# Designing a minibinder against a barstar family protein

Let's begin with a tryptophan. It sits on a strand of our target, a barstar family protein from Streptomyces noursei, and offers a binder both a broad aromatic ring to lean on and a backbone to pair with.

Here is the target: MKEPWGQVKPWLYLASPGSVGRVRDLLPLSGLTFAAWMNGETMGDSDAVFEHFWHGFQLPEYFGWNFPALSDCLRDLRWLSADQYVLFIEKADQILRDEVEARSDFFGSLLRAGEKWGRLRGREDVERVKFLVVLECDEREVQGMREIITNVVDSAC

And here is the starting minibinder, 69 residues long: MPDPLPFAAAANSFDEILPALKKAPALLKKKDDDSDDEIKKIFKDLGFILVDSRSADSSSGSFTIKPPQ

Structure prediction before any mutation:
């Protein structure tokens, strides 16, 4: 049986309730971790997405309420004193269900943040995740989520 | 050759953290001493110390945690 869930990037884990992965989405055992959690069921359009991030990451007053601004904020995070950051979204297949054309922009914002943090960590050192995203959804939806994310990754080249 | 990072080796795997995260909305919304103690115990059982927590609404919030020193 194939397992469509699992680690997509060092900083991105795709999970289901019965098959939460282990081993690869490791947080350091030292330092301060800031963790935000959200529910995709209430993130049906872009405004709701921005409100969840505005509250969850305590975005600053200069947040521009668009996906490029979201990416800029997630690549910064200096107002949150922590050594690493975790974003957990349950029912992630529901994100932007009322605005599906924005999904690639949303996941693109997450990708730009995750790639920036991953590059700053360095590749020759002990593998550490400074920024981790966990997207959790029903097993039936994991393959669709993986395809959306993969298309975003491939488009970013 | 070492494979897993210390976090996983300390038996605080990610699938143990998820149940705590899923209980957080209701506990964070209450914002009283009993709810704070219950949240702290959940993270303590996972091997973490809760430093701070904040609720945005019944379905979202945030935590700051650290391992025991």
């Amino acid at each position: 049986m194939k397992e469509p869930w699992g680690q997509v990037k060092p900083w991105l884990y795709l999970a289901s309730p019965g098959s939460v992965g282990r081993v690869r989405d490791l947080l350091p055992l030292s330092g301060l971790t800031f963790a935000a959690w959200m529910n995709g069921e209430t993130m049906g359009d872009s405004d709701a997405v921005f409100e969840h991030f505005w509250h969850g990451f305590q975005l600053p007053e200069y947040f521009g309420w668009n996906f490029p601004a979201l990416s800029d904020c997630l690549r910064d995070l200096r107002w949150l004193s922590a050594d690493q950051y975790v974003l957990f979204i349950e029912k992630a297949d529901q994100i932007l269900r009322d605005e599906v054309e924005a999904r690639s922009d949303f996941f693109g914002s997450l990708l730009r943040a995750g790639e920036k943090w991953g590059r700053l960590r360095g590749r020759e050192d002990v593998e550490r995740v400074k920024f981790l995203v966990v997207l959790e959804c029903d097993e039936r939806e994991v393959q669709g989520m993986r395809e959306i994310i993969t298309n975003v990754v491939d488009s970013a080249c | 050759m070492p494979d897993p990072l210390p976090f996983a080796a300390a038996a605080n795997s990610f699938d143990e953290i998820l149940p705590a995260l899923k209980k957080a909305p209701a506990l964070l919304k209450k914002k009283d001493d009993d709810s704070d103690d219950e949240i702290k115990k959940i993270f303590k059982d996972l091997g973490f110390i809760l430093v701070d927590s904040r609720s945005a609404d019944s379905s979202s919030g945030s935590f700051t945690i650290k391992p025991p020193q």

That tryptophan is the target's W37. The binder's second helix rests against it and nearby target F88, while the binder's second strand runs alongside target T33 to W37. All the structures here are predicted, and every effect on binding is a computed judgment of the modelled interface, with nothing measured.

Each design mutates the best binder so far, which we'll call the working design.

## 1. P67A

Binder P67, just past the second strand, rests against target L29 and S30. Next to the starting design, the P67A variant is predicted to bind about equally well, so we keep proline. Alanine only grazes target L29 and G31, but the binder shifts and its S59 gains hydrogen bonds to target N39 and T42. The gains may offset the loss.

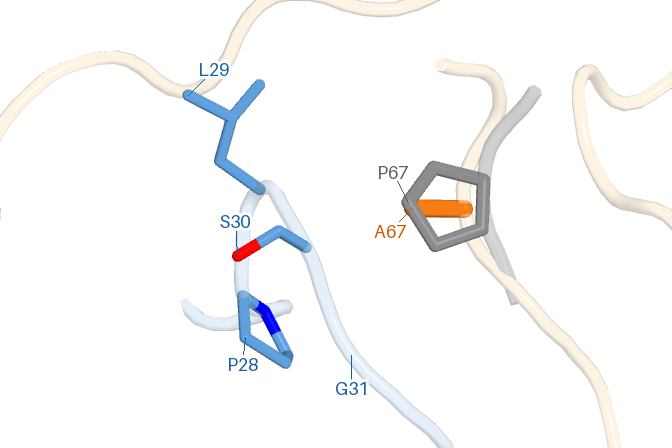
P67A near target L29, S30 and G31, with the old side chain gray, the new one orange and target residues blue. Here and below, any dashes link polar atoms that lie close in one sampled model; only those that persist from model to model count as bonds in the text.

## 2. P25A

Binder P25, in the second helix, lies against target W37. The predicted call on P25A is enhanced binding, and this becomes the working design. Alanine keeps the tryptophan contact, while binder S59 gains hydrogen bonds to target N39 and T42, and binder S60 meets target M38. Alanine restores the backbone NH that proline lacks, so a more regular helix may seat the binder better without adding bulk.

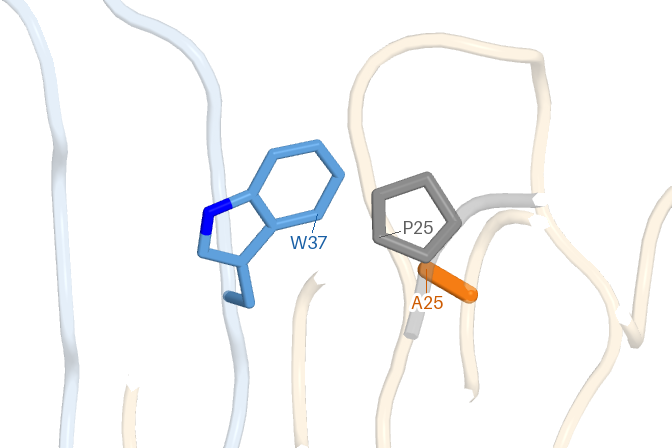
P25A beside target W37.

## 3. S62H

On the binder's second strand, S62 touches target F34 and A36. Here S62H lowers predicted binding, and serine stays. Histidine keeps those partners and adds a hydrogen bond to target Q58, but binder R54 loses its packing against that same glutamine. The larger ring probably competes for space the arginine already uses.

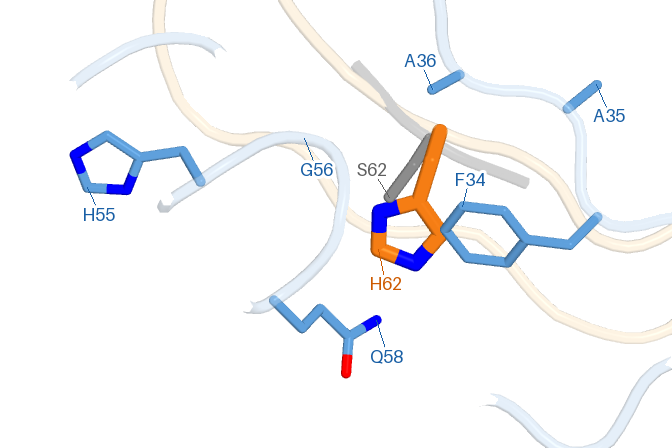
S62H among target F34, A36, H55 and Q58.

## 4. S58I

Binder S58, in the loop between the strands, only brushes target W37. Next to the working design, the S58I variant is predicted to bind worse, and we set it aside. Isoleucine reaches target E51, H52 and H55, but hydrogen bonds from binder R54 to target Q58 and from binder S59 to target T42 disappear. The branched side chain seems to buy its contacts by disturbing its neighbors.

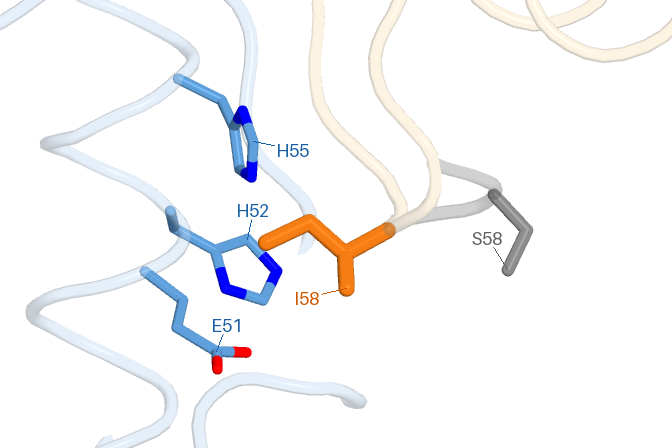
S58I near target E51, H52 and H55, with the old binder laid onto the new pose.

## 5. S59F

Next door, binder S59 pairs its backbone with target N39 and hydrogen-bonds to target T42 and H52. For S59F, the prediction is sharply reduced binding, so we drop it. The model can no longer place the binder reliably, leaving no new contacts to read. Plausibly, a bulky ring with no hydrogen-bonding group is a poor match for this polar patch.

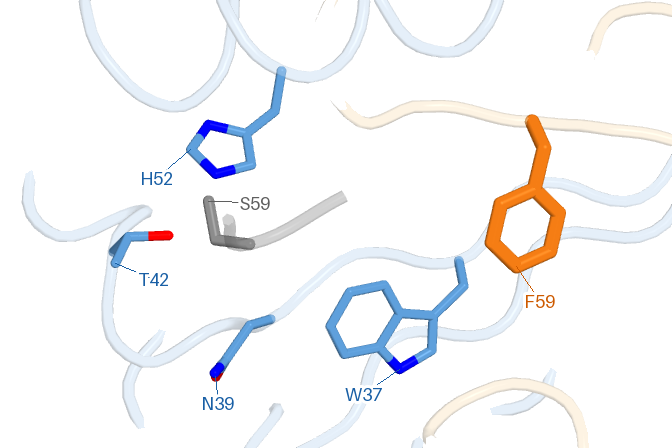
S59F laid onto the earlier pose, near target W37, N39, T42 and H52.

## 6. V51P

Binder V51, on the first strand, leans on target L32. Here V51P lowers predicted binding drastically, and valine stays. No dependable arrangement of the complex emerges. Valine favors strands, whereas proline restricts the backbone and removes a hydrogen-bond donor, so the damage may begin in the binder's own fold.

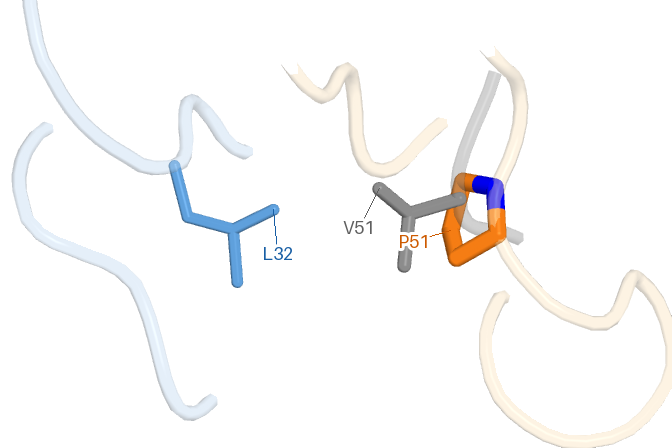
V51P beside target L32.

## 7. K66E

Binder K66, at the end of the second strand, also touches target L32. The K66E variant is predicted to bind about as well as the working design, which keeps its lysine. Glutamate retains the contact, while binder L18 picks up target W37 and binder R54 picks up target F34 and a backbone hydrogen bond with target Q58. Tolerating a charge reversal suggests that position 66 works through the carbon stem both side chains share.

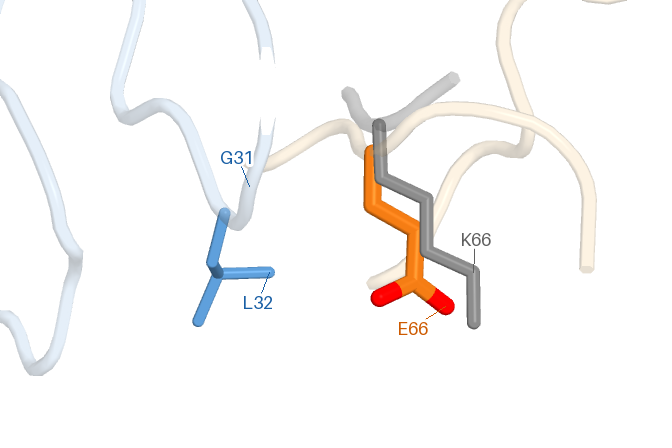
K66E beside target G31 and L32.

## 8. F63L

Binder F63, midway along the second strand, pairs with target A35 through the backbone. The computed call on F63L is reduced binding, so we leave it behind. Leucine makes the same pairing, and the contacts don't explain the loss. Perhaps the aromatic ring helps support the strand within the binder.

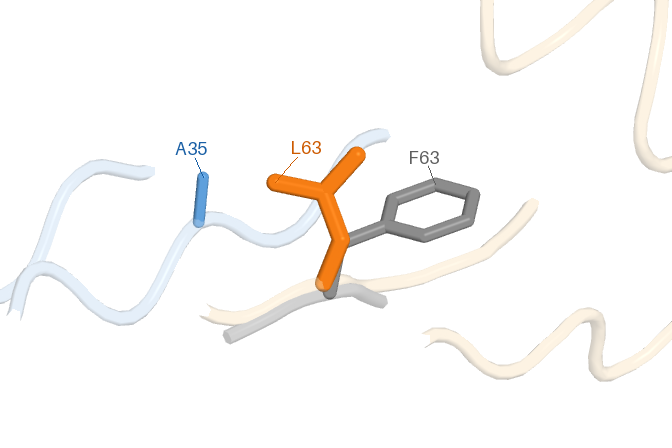
F63L opposite target A35.

## 9. S59E

We return to binder S59 and its hydrogen bonds with target N39, T42 and H52. Here S59E raises predicted binding, and it joins P25A in the working design.

Glutamate keeps the backbone pairing, trades the bonds to target T42 and H52 for another to target N39, and lies against both N39 and T42. As the binder shifts, its F14 gains target E136 and its L18 loses target F88. Unlike phenylalanine, glutamate can hydrogen-bond, and its longer reach may suit the target's asparagine better than serine's does.

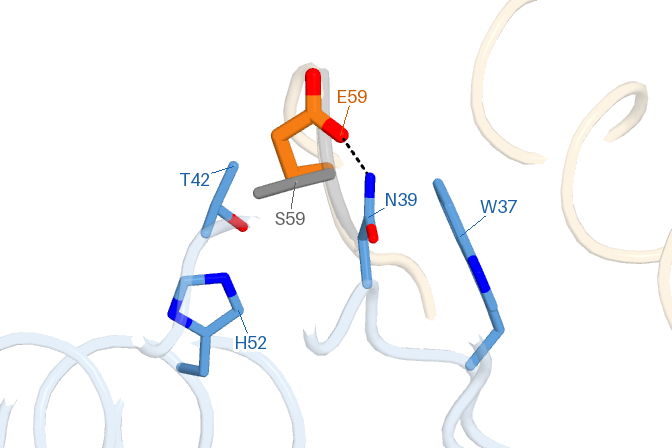
S59E among target W37, N39, T42 and H52.

## 10. A25H

Binder A25 is the alanine we placed against target W37. Next to the working design, the A25H variant is predicted to bind far worse, so alanine remains. Histidine still touches the tryptophan, but binder F14 leaves target V134 and E136 for target R24 and L27, and binder L18 regains target F88. The likely reading is that position 25 has little room, and a large ring disturbs contacts along the helix.

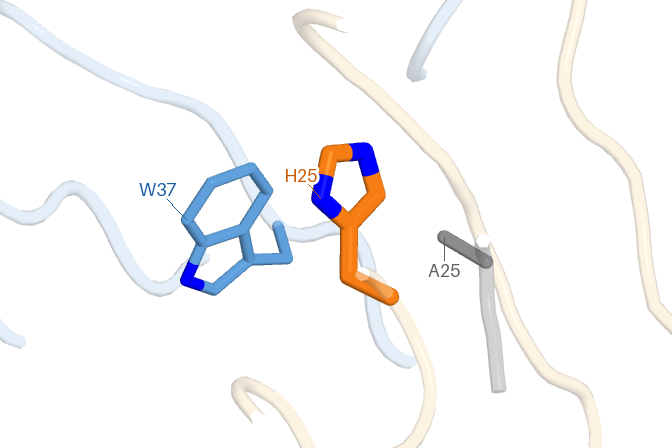
A25H beside target W37.

## 11. L5A/A10I/F63R

Binder L5, near the N-terminus, and A10, in the first helix, have no lasting target contact, while binder F63 pairs with target A35. The predicted call on L5A/A10I/F63R is greatly reduced binding, and we keep none of them. The model finds no trustworthy placement. A charge at position 63 is a suspect, since even leucine fared worse there, but we cannot separate the three mutations.

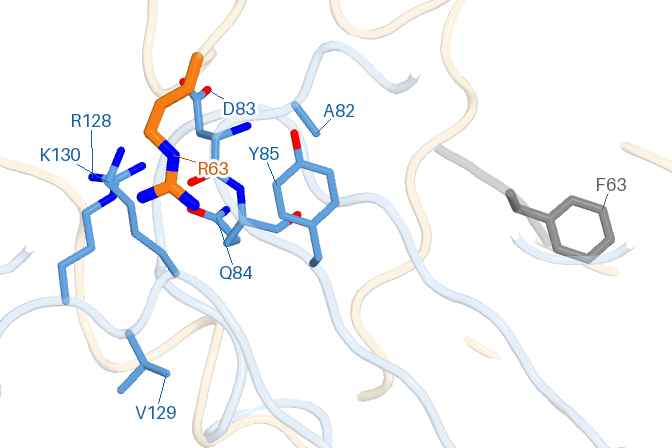
F63R laid onto the earlier pose, with target residues including D83, Q84, Y85 and R128.

## 12. A11G/K22R/R54I

Binder A11, in the first helix, makes no regular contact. Binder K22, in the second, touches target W37 and forms a salt bridge with target E90. Binder R54, on the first strand, lies against target F34 and Q58, with a backbone hydrogen bond to the latter. Here A11G/K22R/R54I lowers predicted binding steeply, and we discard the set.

The binder shifts. Its R22 bridges to target E90 and E136 but leaves W37, its I54 keeps only packing against target Q58, and its F14 and I17 lose target F88. Glycine still touches nothing, though it could loosen the helix. Any of these might contribute, and an extra salt bridge evidently does not compensate.

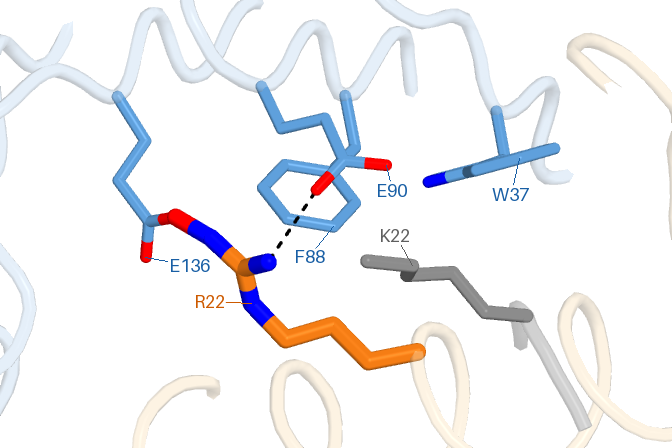
K22R among target W37, F88, E90 and E136.

## 13. L5M

Binder L5, in the N-terminal loop, has no consistent partner on the target. Compared with the working design, the L5M variant is predicted to bind worse, so leucine stays. Methionine just skims target L29, and the contacts offer no clear reason for the decline.

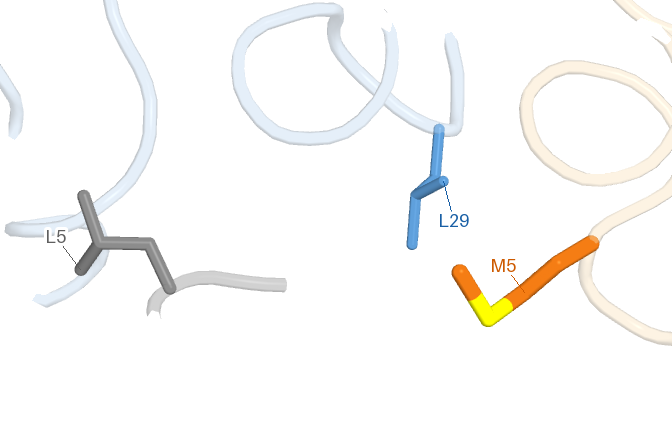
L5M near target L29, with the old binder laid onto the new pose.

## 14. S55A

Binder S55, on the first strand, hydrogen-bonds to the backbone of target H55. The prediction for S55A is reduced binding, and we retain serine. Alanine holds no lasting contact, and the binder shifts. Since the mutation removes only a hydroxyl, that group probably helps fix the strand in place.

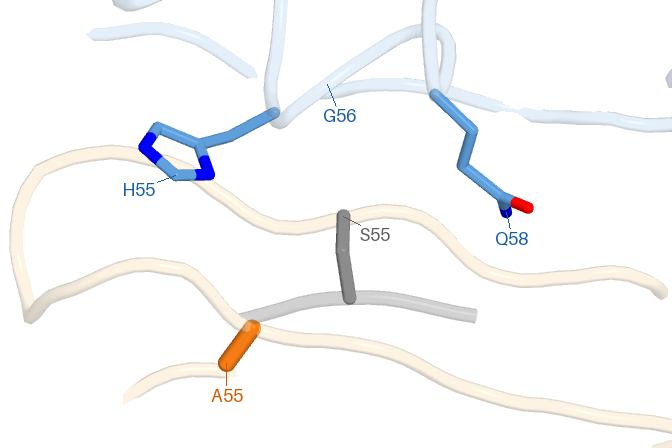
S55A near target H55, G56 and Q58.

## 15. E59M

Binder E59 hydrogen-bonds to target N39 through both backbone and side chain, and touches target T42. Here E59M lowers predicted binding by a wide margin, so glutamate remains. Methionine pairs its backbone with target W37 instead, and in the shifted complex binder S60 loses target M38 and binder K22 loses its packing with target E90. Methionine is about as long as glutamate, so length alone seems insufficient. Both polar residues tried here outperform both hydrophobic ones.

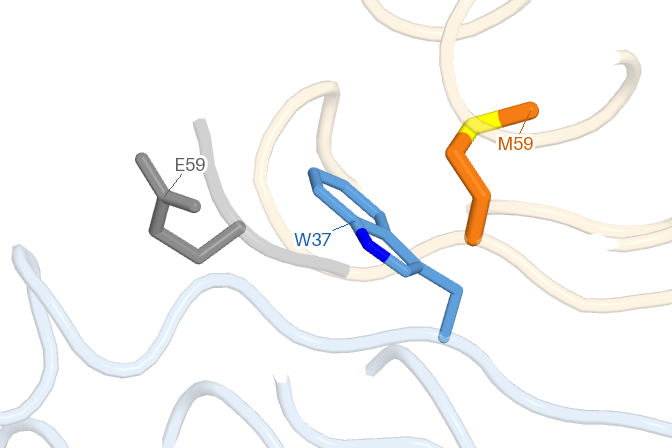
E59M near target W37, with the old binder laid onto the new pose.

## 16. A10L/F48W/T64I

Binder A10, in the first helix, and F48, in a loop, have no stable target contact, while binder T64, on the second strand, touches target L32. Next to the working design, the A10L/F48W/T64I variant is predicted to bind better, and we carry all three forward.

Binder L10 grazes target R24, binder W48 grazes target T33, and binder I64 spans target L32 and F34. Isoleucine keeps threonine's strand-friendly branching and suits those nonpolar partners. That is an appealing explanation, but no design isolates it, so the credit belongs to the set.

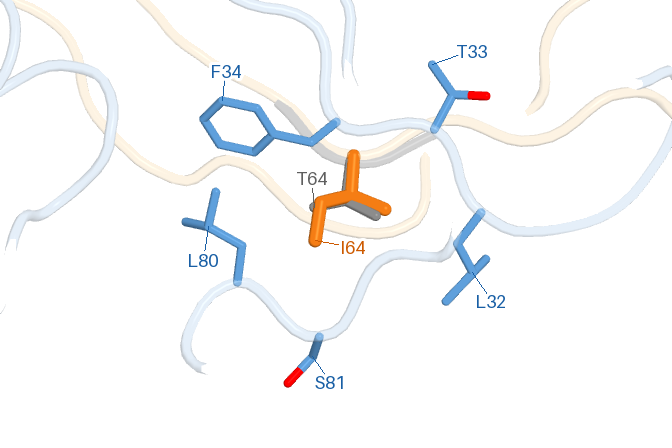
T64I among target L32, T33, F34 and L80.

## 17. N12T/I39V/I65V

Binder N12, in a loop, lightly touches target G21, R22 and V23. Binder I39, in the third helix, has no regular target partner, and binder I65 pairs its backbone with target T33. The computed call on N12T/I39V/I65V is reduced binding, so we pass on it.

Binder T12 no longer reaches target V23, binder V39 stays clear of the target, and binder V65 keeps the pairing and adds packing against target T33. Elsewhere, binder V51 loses target L32 and binder S55 loses its bond to target H55. Trimming the isoleucines may loosen the fold, though no single mutation can be blamed.

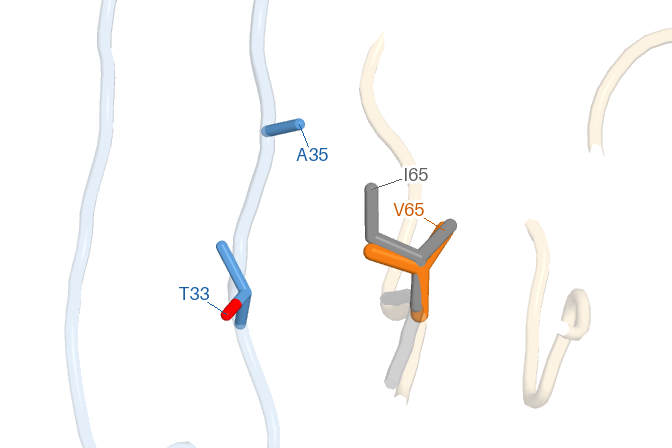
I65V beside target T33 and A35.

## 18. G61P

Binder G61, on the second strand, pairs directly with the backbone of target W37. Here G61P lowers predicted binding severely, and glycine stays. Proline keeps a backbone hydrogen bond and presses against the tryptophan, and binder S60 gains target H52. But binder I17, L18 and V51 lose target F88, W37 and L32, respectively. A rigid ring with no NH to donate probably distorts the pairing and unseats the helix too.

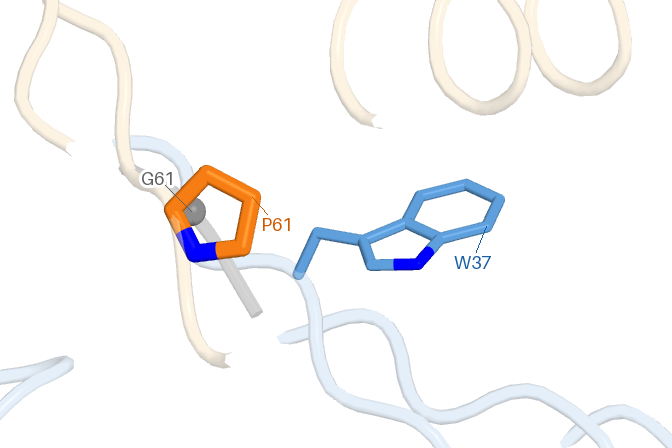
G61P beside target W37.

## 19. S58P

Binder S58 makes only glancing contact with target W37 from its loop. Next to the working design, the S58P variant is predicted to bind worse, so we keep serine. Proline makes the same faint contact, which leaves the loss unexplained. Since isoleucine also fared worse, this turn may prefer a small, polar, adaptable residue.

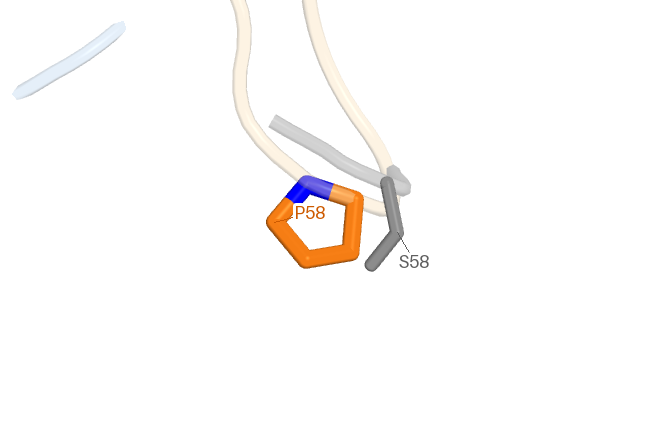
S58P, with no target residue close enough to be drawn.

## What this target wants

The best design overall is design 16, carrying A10L/P25A/F48W/S59E/T64I. It is predicted to bind far better than the start, with a confidently modelled interface.

Here is its sequence: MPDPLPFAALANSFDEILPALKKAAALLKKKDDDSDDEIKKIFKDLGWILVDSRSADSESGSFIIKPPQ

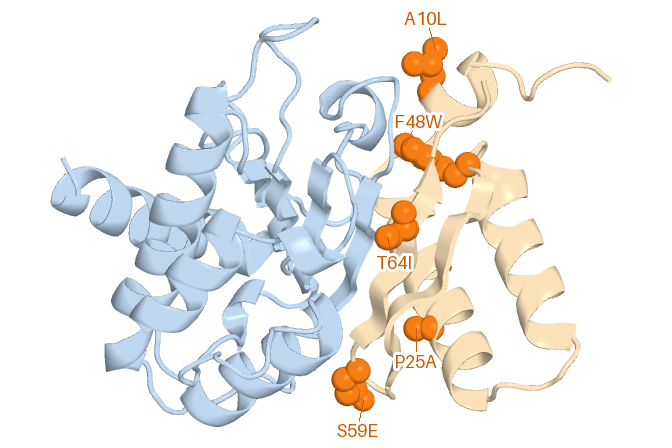
The whole final complex, with the target pale blue, the binder pale orange and side chains that differ from the start as orange spheres.

The predictions favor a binder that pairs with the target's strand and covers W37 with a helix. Binder G61, F63 and I65 pair with target W37, A35 and T33. Glycine is preferred over proline at 61, and phenylalanine over leucine at 63. Alongside, binder V51, I64 and the stem of K66 cover target L32, with I64 also reaching target F34.

On the helix, binder F14, I17, L18 and L21 make a hydrophobic face for target W37, F88 and V134, and binder K22 supplies a salt bridge to target E90. Position 25 does best with a small, helix-friendly alanine against the tryptophan.

Around the binder's turn, the predictions favor polar side chains: glutamate at 59 for target N39, serine at 55 for the backbone of target H55, and serines at 58 and 62. Binder R54 hydrogen-bonds to target Q58 and the backbone of target W79 and L80, although it was never mutated alone.

What the predictions disfavor is proline in the strands or at 58, hydrophobic side chains at 58 or 59, and bulky rings at 25 or 62. A new contact is worth little here if it costs the neighboring residues theirs.